Mutating a nanobody against a UPF0147 family protein

The target is a UPF0147 family protein from Candidatus Naiadarchaeales: MAAKIKVNLINPKVNEIINSLSELIYDQNATQIIRNGALKITNALSNGNGSIEKRKNIALQVLEEMVSDNNLDMRTRTILFSTITLVESLSAE

The starting nanobody, numbered sequentially along its chain: QVQLVESGGGSVQAGGSLRLSCAASGYTYSIYSMAWFRQAPGKGDERVAVIIIPSDVTNYADSVKGRFTISQDNAKNTVYLQMNSLKPEDTALYYCASLARDDDGVIRLNWGQGTQVTVSS

All structures and binding changes here are computed, not measured.

Are the nanobody mutations p.Arg101Pro and p.Asp103Ser predicted to weaken or strengthen binding? They weaken it. In CDR3, Arg101 hydrogen-bonds to target Asn47, while Asp103 has no lasting contact. The mutant cannot be placed reliably, perhaps because proline removes that bond and constrains the loop. The starting design remains the current lead.

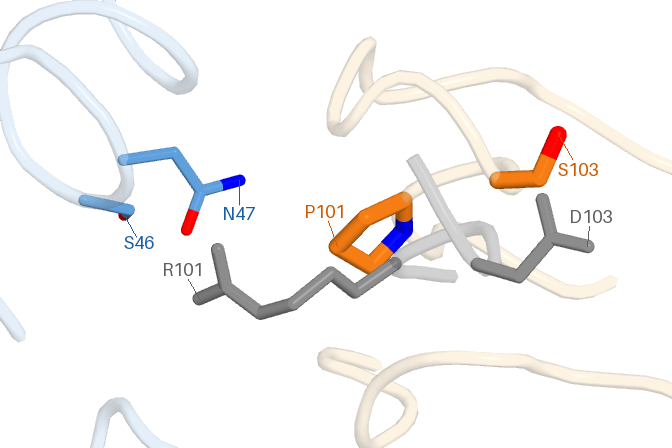
The p.Arg101Pro and p.Asp103Ser sites with target Ser46 and Asn47; old side chains are gray, new ones orange and target residues blue. Only one of the repeated predictions is pictured each time, with dashes for its possible hydrogen bonds; some don't hold up in repeat predictions, and the text doesn't count them.

What is the predicted effect of p.Leu109Ile on binding? Negative. Leu109 in CDR3 rests against target Ile25 and Tyr26, but with isoleucine the binding position becomes uncertain. The two side chains are equally large and both hydrophobic, so shape probably matters here.

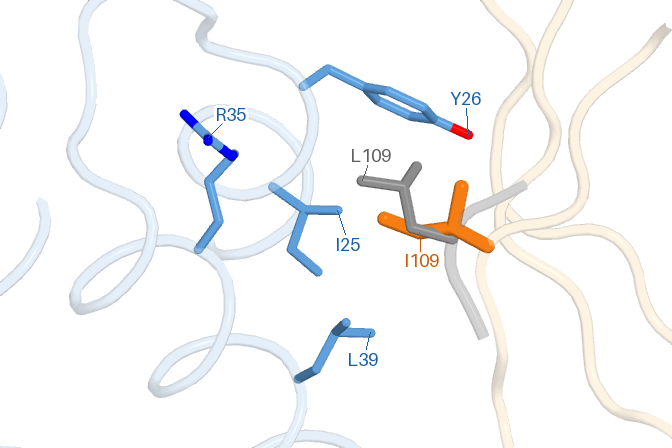
The p.Leu109Ile site with target Ile25, Tyr26, Arg35 and Leu39.

Do p.Ser30Tyr and p.Asn59Lys strengthen or weaken the modelled complex? They do neither. In CDR1, position 30 trades a light touch on target Lys6 for packing against Ile5. In CDR2, Lys59 forms a salt bridge with target Glu23, which asparagine only grazes. The added contacts bring no clear gain, and neither mutation is kept.

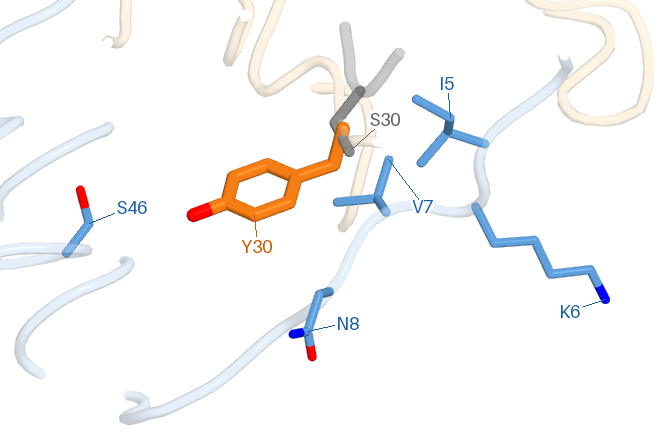
The p.Ser30Tyr site with target Ile5, Lys6, Val7, Asn8 and Ser46.

Are p.Gly105Asn and p.Ile107Phe expected to weaken or strengthen binding? Neither; it stays about steady. In CDR3, Asn105 keeps glycine's backbone hydrogen bond to target Asn47 and adds another. Phe107 retains isoleucine's contacts with target Thr42 and Asn43 but loses Asn47, and framework Asp45 now meets target Gln28. Gains and losses may cancel, and the current lead stands.

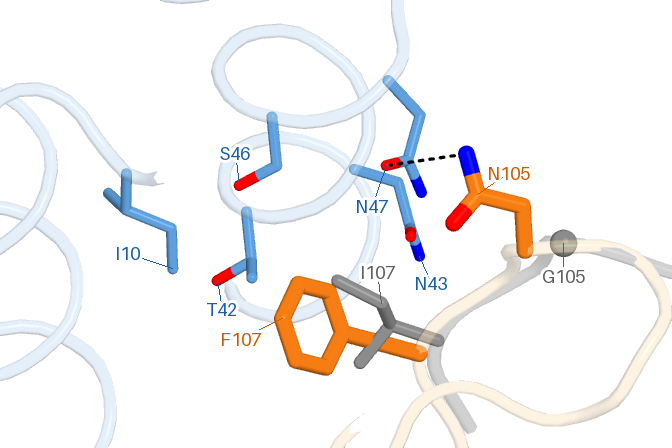
The p.Ile107Phe and p.Gly105Asn sites with target Ile10, Thr42, Asn43, Ser46 and Asn47.

How do p.Ser33Thr, p.Ala97Leu and p.Gly105Ser affect predicted binding? Negatively. Ser33 in CDR1 holds target Tyr26 through packing and hydrogen bonds, Ala97 in CDR3 brushes the same residue, and Gly105 bonds to target Asn47. No dependable complex emerges. Larger side chains may crowd the tyrosine, though no single mutation can be blamed.

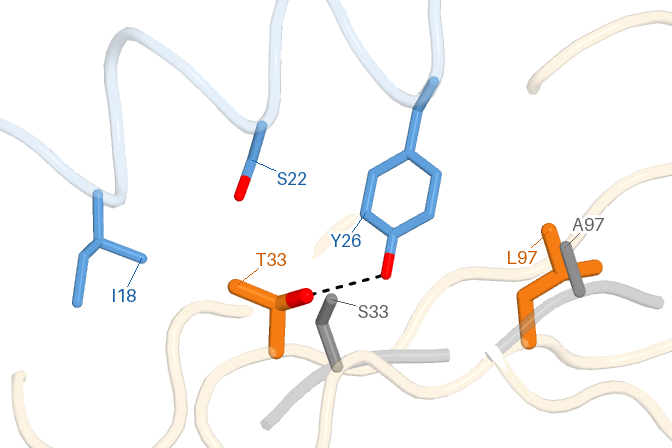
The p.Ser33Thr and p.Ala97Leu sites with target Ile18, Ser22 and Tyr26.

Does p.Ala35Ser strengthen or weaken the predicted complex? It weakens it greatly. The methyl group of Ala35, in CDR1, lies against target Tyr26, and with serine the nanobody has no clear placement. Burying a hydroxyl beside that ring is probably costly.

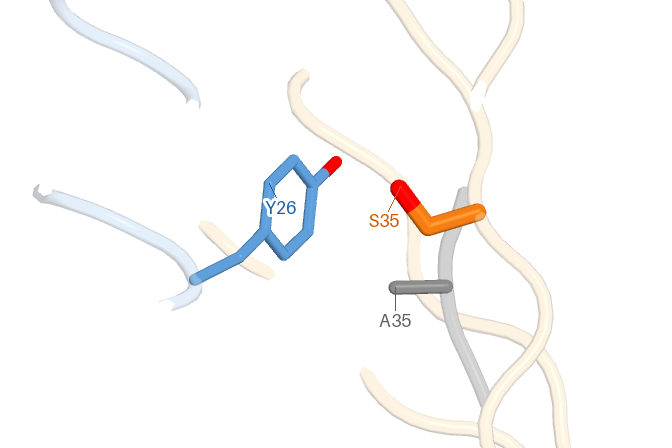
The p.Ala35Ser site with target Tyr26.

Are p.Tyr32Asn, p.Ile107His and p.Leu109Ser predicted to weaken or strengthen binding? They weaken it sharply. Tyr32 in CDR1 leans on target Ile18, Ile107 on target Thr42, Asn43 and Asn47, and Leu109 on target Ile25 and Tyr26. Making all three more polar plausibly strips away too much hydrophobic packing, and the mutant's position is unresolved.

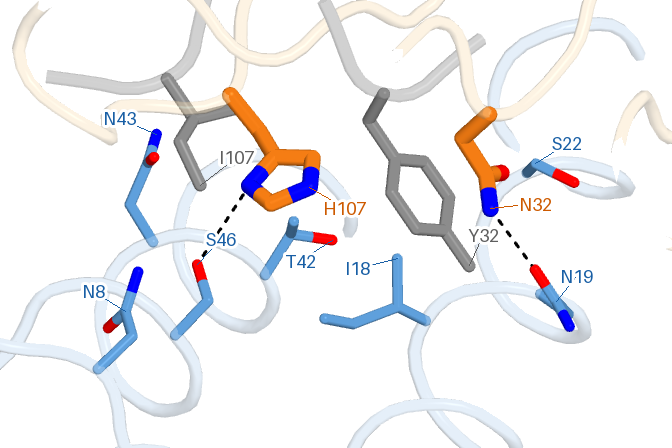
The p.Ile107His and p.Tyr32Asn sites with target Asn8, Ile18, Asn19, Ser22, Thr42, Asn43 and Ser46.

What is the computed effect of p.Tyr32Ser, p.Arg108Lys and p.Leu109Gly on binding? Strongly negative. Arg108 in CDR3 has no regular partner, but serine and glycine remove most of the bulk that meets target Ile18, Ile25 and Tyr26. The resulting gaps may explain why no trustworthy complex is found.

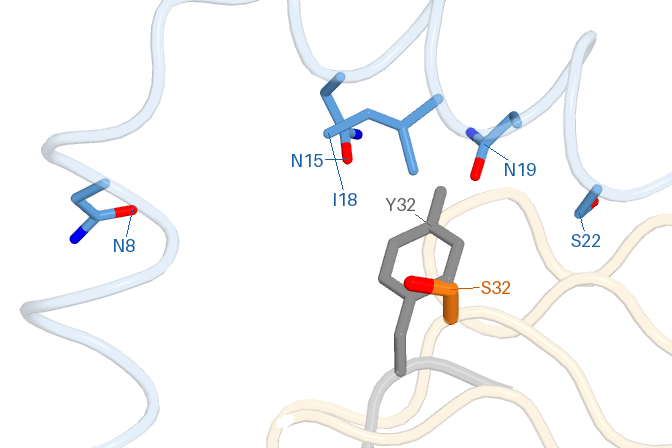
The p.Tyr32Ser site with target Asn8, Asn15, Ile18, Asn19 and Ser22.

Do p.Arg101Leu and p.Ile107Val strengthen or weaken the modelled complex? They weaken it. Leucine cannot make arginine's side-chain hydrogen bond to target Asn47, and valine offers less surface to target Thr42, Asn43 and Asn47. The mutant's placement is uncertain, and either change could contribute. The starting design is still the current lead.

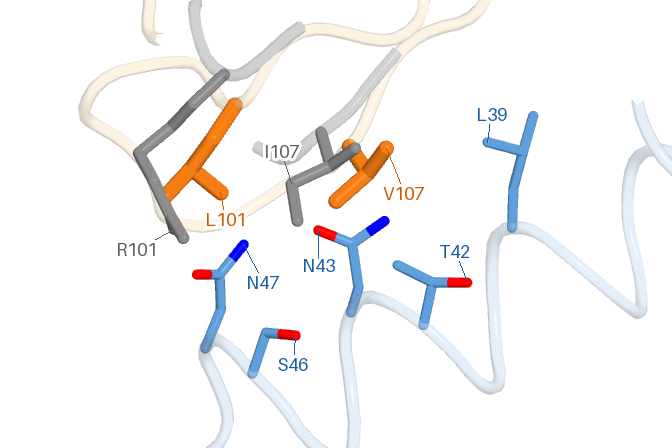
The p.Ile107Val and p.Arg101Leu mutant laid onto the earlier design's pose, with target Leu39, Thr42, Asn43, Ser46 and Asn47.

Are p.Ile52Val, p.Pro54Tyr and p.Leu99Ile expected to weaken or strengthen binding? They strengthen it. In CDR2, Val52 settles against target Asn19, which isoleucine only skims, while position 54 has no consistent contact before or after. In CDR3, Ile99 keeps leucine's contact with target Ile25 and backbone bond to Tyr26, and adds packing against Ser22 and Tyr26. The closer fit may outweigh Gly105 losing its bond to target Asn47. This design becomes the current lead.

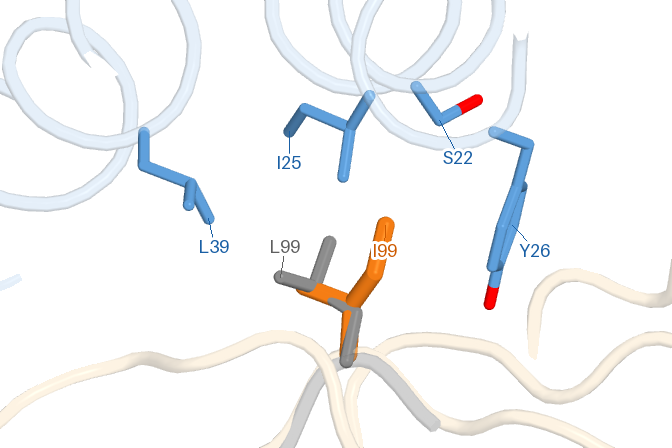
The p.Leu99Ile site with target Ser22, Ile25, Tyr26 and Leu39.

What is the predicted effect of p.Ala35Val and p.Ile107Val? Positive. Val35 still meets target Tyr26, although Val50 in CDR2 no longer does, and Val107 preserves the contacts with target Thr42 and Asn43. No new contact explains the gain, but valine may fill the space beside Tyr26 better while staying nonpolar, unlike serine. Both mutations join the current lead, so valine at 107 is at least tolerated here.

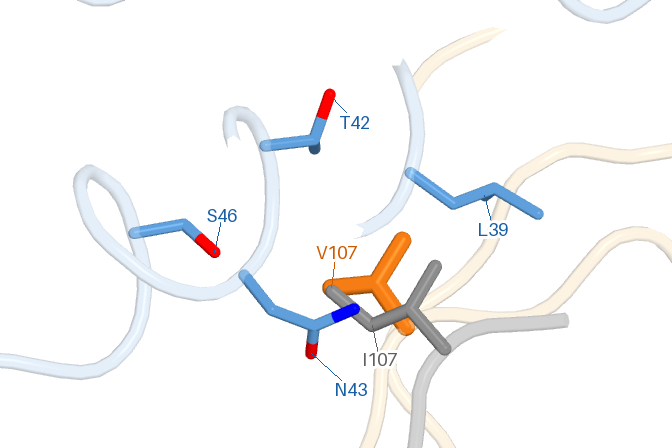
The p.Ile107Val site with target Leu39, Thr42, Asn43 and Ser46.

Does p.Tyr32Asp strengthen or weaken the predicted complex? It weakens it severely. A short, charged side chain replaces the ring resting on target Ile18, and the nanobody no longer docks convincingly. This lone mutation suggests that position 32 needs hydrophobic surface, consistent with the designs carrying asparagine or serine there.

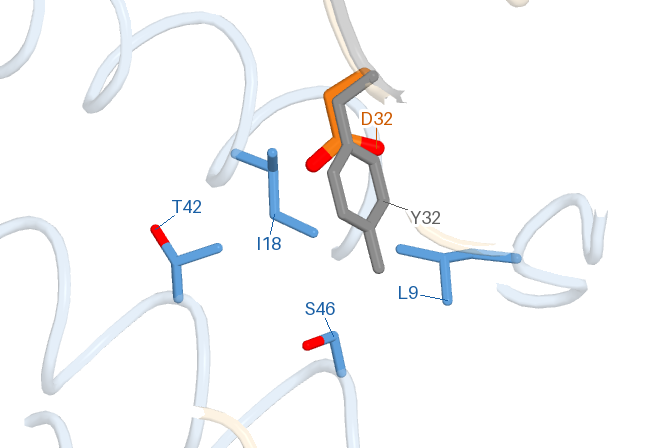
The p.Tyr32Asp mutant laid onto the earlier design's pose, with target Leu9, Ile18, Thr42 and Ser46.

Are p.Ile31Tyr, p.Ser98Gly and p.Leu109Met predicted to weaken or strengthen binding? They weaken it greatly. Ile31 in CDR1 and Ser98 in CDR3 only graze target Lys6 and Tyr26, respectively, whereas Leu109 sits firmly on target Ile25 and Tyr26. The mutant has no reliable placement. Flexible methionine may fit less snugly, but the other mutations could also be responsible.

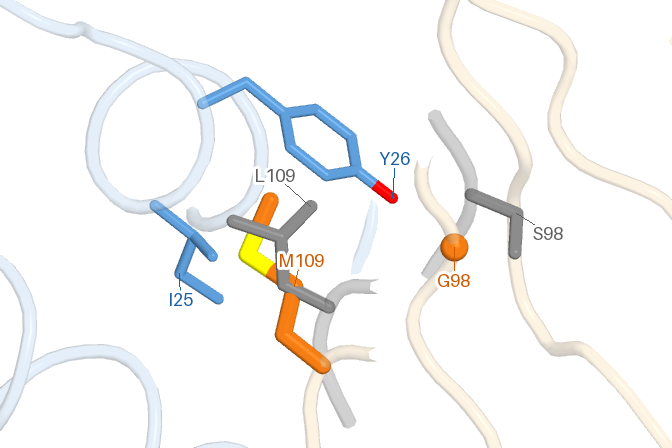
The p.Leu109Met and p.Ser98Gly sites with target Ile25 and Tyr26.

How do p.Tyr29Gly and p.Tyr32Leu affect computed binding? Positively. In CDR1, position 29 gives up a backbone hydrogen bond with target Lys6 and just brushes Lys4 and Ile5. Leu32 leaves target Ile18 for faint contact with Thr42 and Ser46. Ser33 loses its packing against target Tyr26, and Val107 its backbone bond to target Asn43. However, Arg101 gains hydrogen bonds to target Ser46 and to both the backbone and side chain of Asn43, which may more than compensate. Both mutations pass into the current lead.

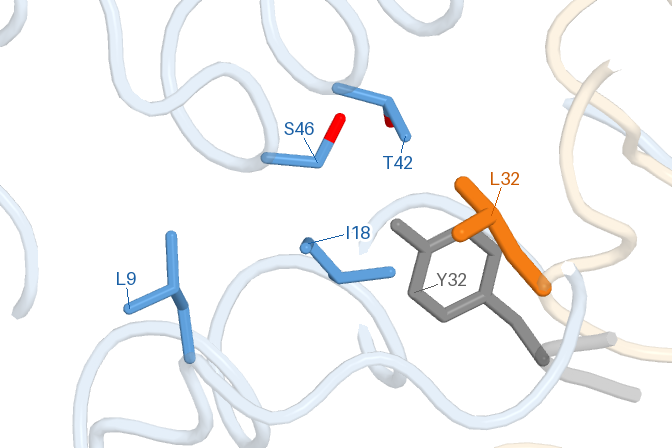
The p.Tyr32Leu site with target Leu9, Ile18, Thr42 and Ser46.

Does p.Arg108Val strengthen or weaken the modelled complex? It weakens it considerably. Either side chain makes only glancing contact with target Leu39. Arg101 loses its bond to the backbone of target Asn43, while framework Arg47 gains one to the backbone of target Glu23, and Val107 gains packing against target Thr42. These shifts do not readily explain so large a drop.

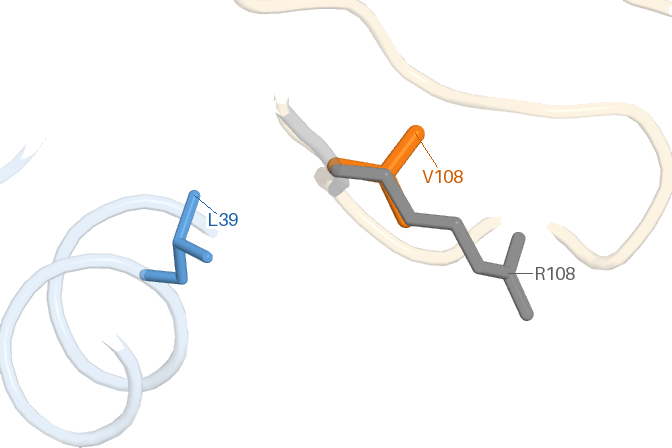
The p.Arg108Val site with target Leu39.

Are p.Val106Pro and p.Val107Ser expected to weaken or strengthen binding? They weaken it sharply. In CDR3, Val106 skims target Asn43 and Val107 presses against it. The mutant's position is unclear; proline may distort the loop, and serine may supply too little nonpolar surface.

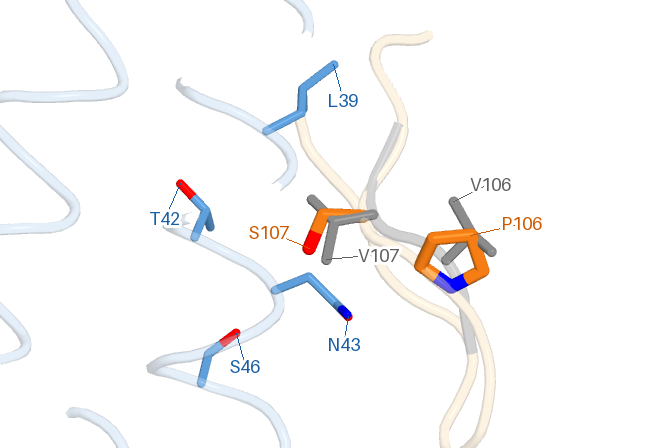
The p.Val107Ser and p.Val106Pro sites with target Leu39, Thr42, Asn43 and Ser46.

What is the predicted effect of p.Leu32Phe? Positive. Where leucine only brushes target Thr42 and Ser46, phenylalanine packs against both and reaches Ile18. Val107 regains target Thr42, although nanobody Trp111 loses contact with target Gln28. The larger hydrophobic ring seems to fill this site better, and this design becomes the current lead.

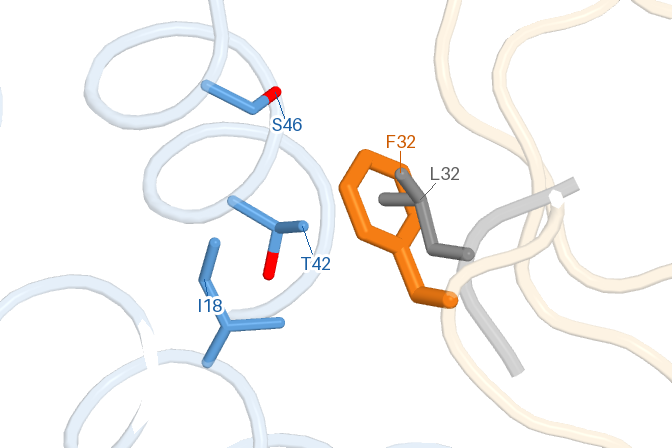
The p.Leu32Phe site with target Ile18, Thr42 and Ser46.

This last design is the best overall, with a confidently modelled interface and far better predicted binding than the start. It carries p.Tyr29Gly, p.Tyr32Phe, p.Ala35Val, p.Ile52Val, p.Pro54Tyr, p.Leu99Ile and p.Ile107Val.

Its sequence is: QVQLVESGGGSVQAGGSLRLSCAASGYTGSIFSMVWFRQAPGKGDERVAVIVIYSDVTNYADSVKGRFTISQDNAKNTVYLQMNSLKPEDTALYYCASIARDDDGVVRLNWGQGTQVTVSS

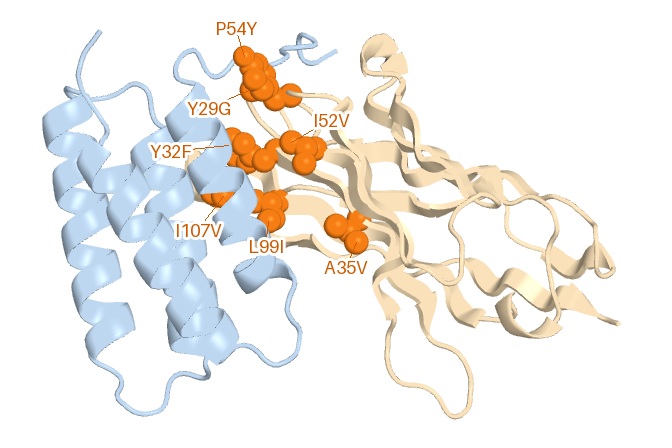
The whole final complex, with the target pale blue, the nanobody pale orange and side chains that differ from the start as orange spheres.

The predictions favor a binder that encloses target Tyr26 with close-fitting side chains: Val35, Phe37, Ala97, Ile99 and Leu109, with hydrogen bonds from Ser33 and the backbone of Ile99. Ile99 and Leu109 also cover target Ile25. Position 32 does best with a hydrophobic ring spanning target Ile18, Thr42 and Ser46, and position 107 suits a nonpolar side chain against target Thr42 and Asn43. Around this core, Arg101 hydrogen-bonds to target Asn43 and Ser46, Arg47 forms a salt bridge with target Glu23, and Tyr54 ends up against target Leu9 and Asn15.

The predictions disfavor small polar or acidic residues at 32, serine at 35, valine at 108 and even the conservative isoleucine at 109. Replacing Arg101, making 107 polar and putting proline into CDR3 also look risky, although these appear only alongside other mutations.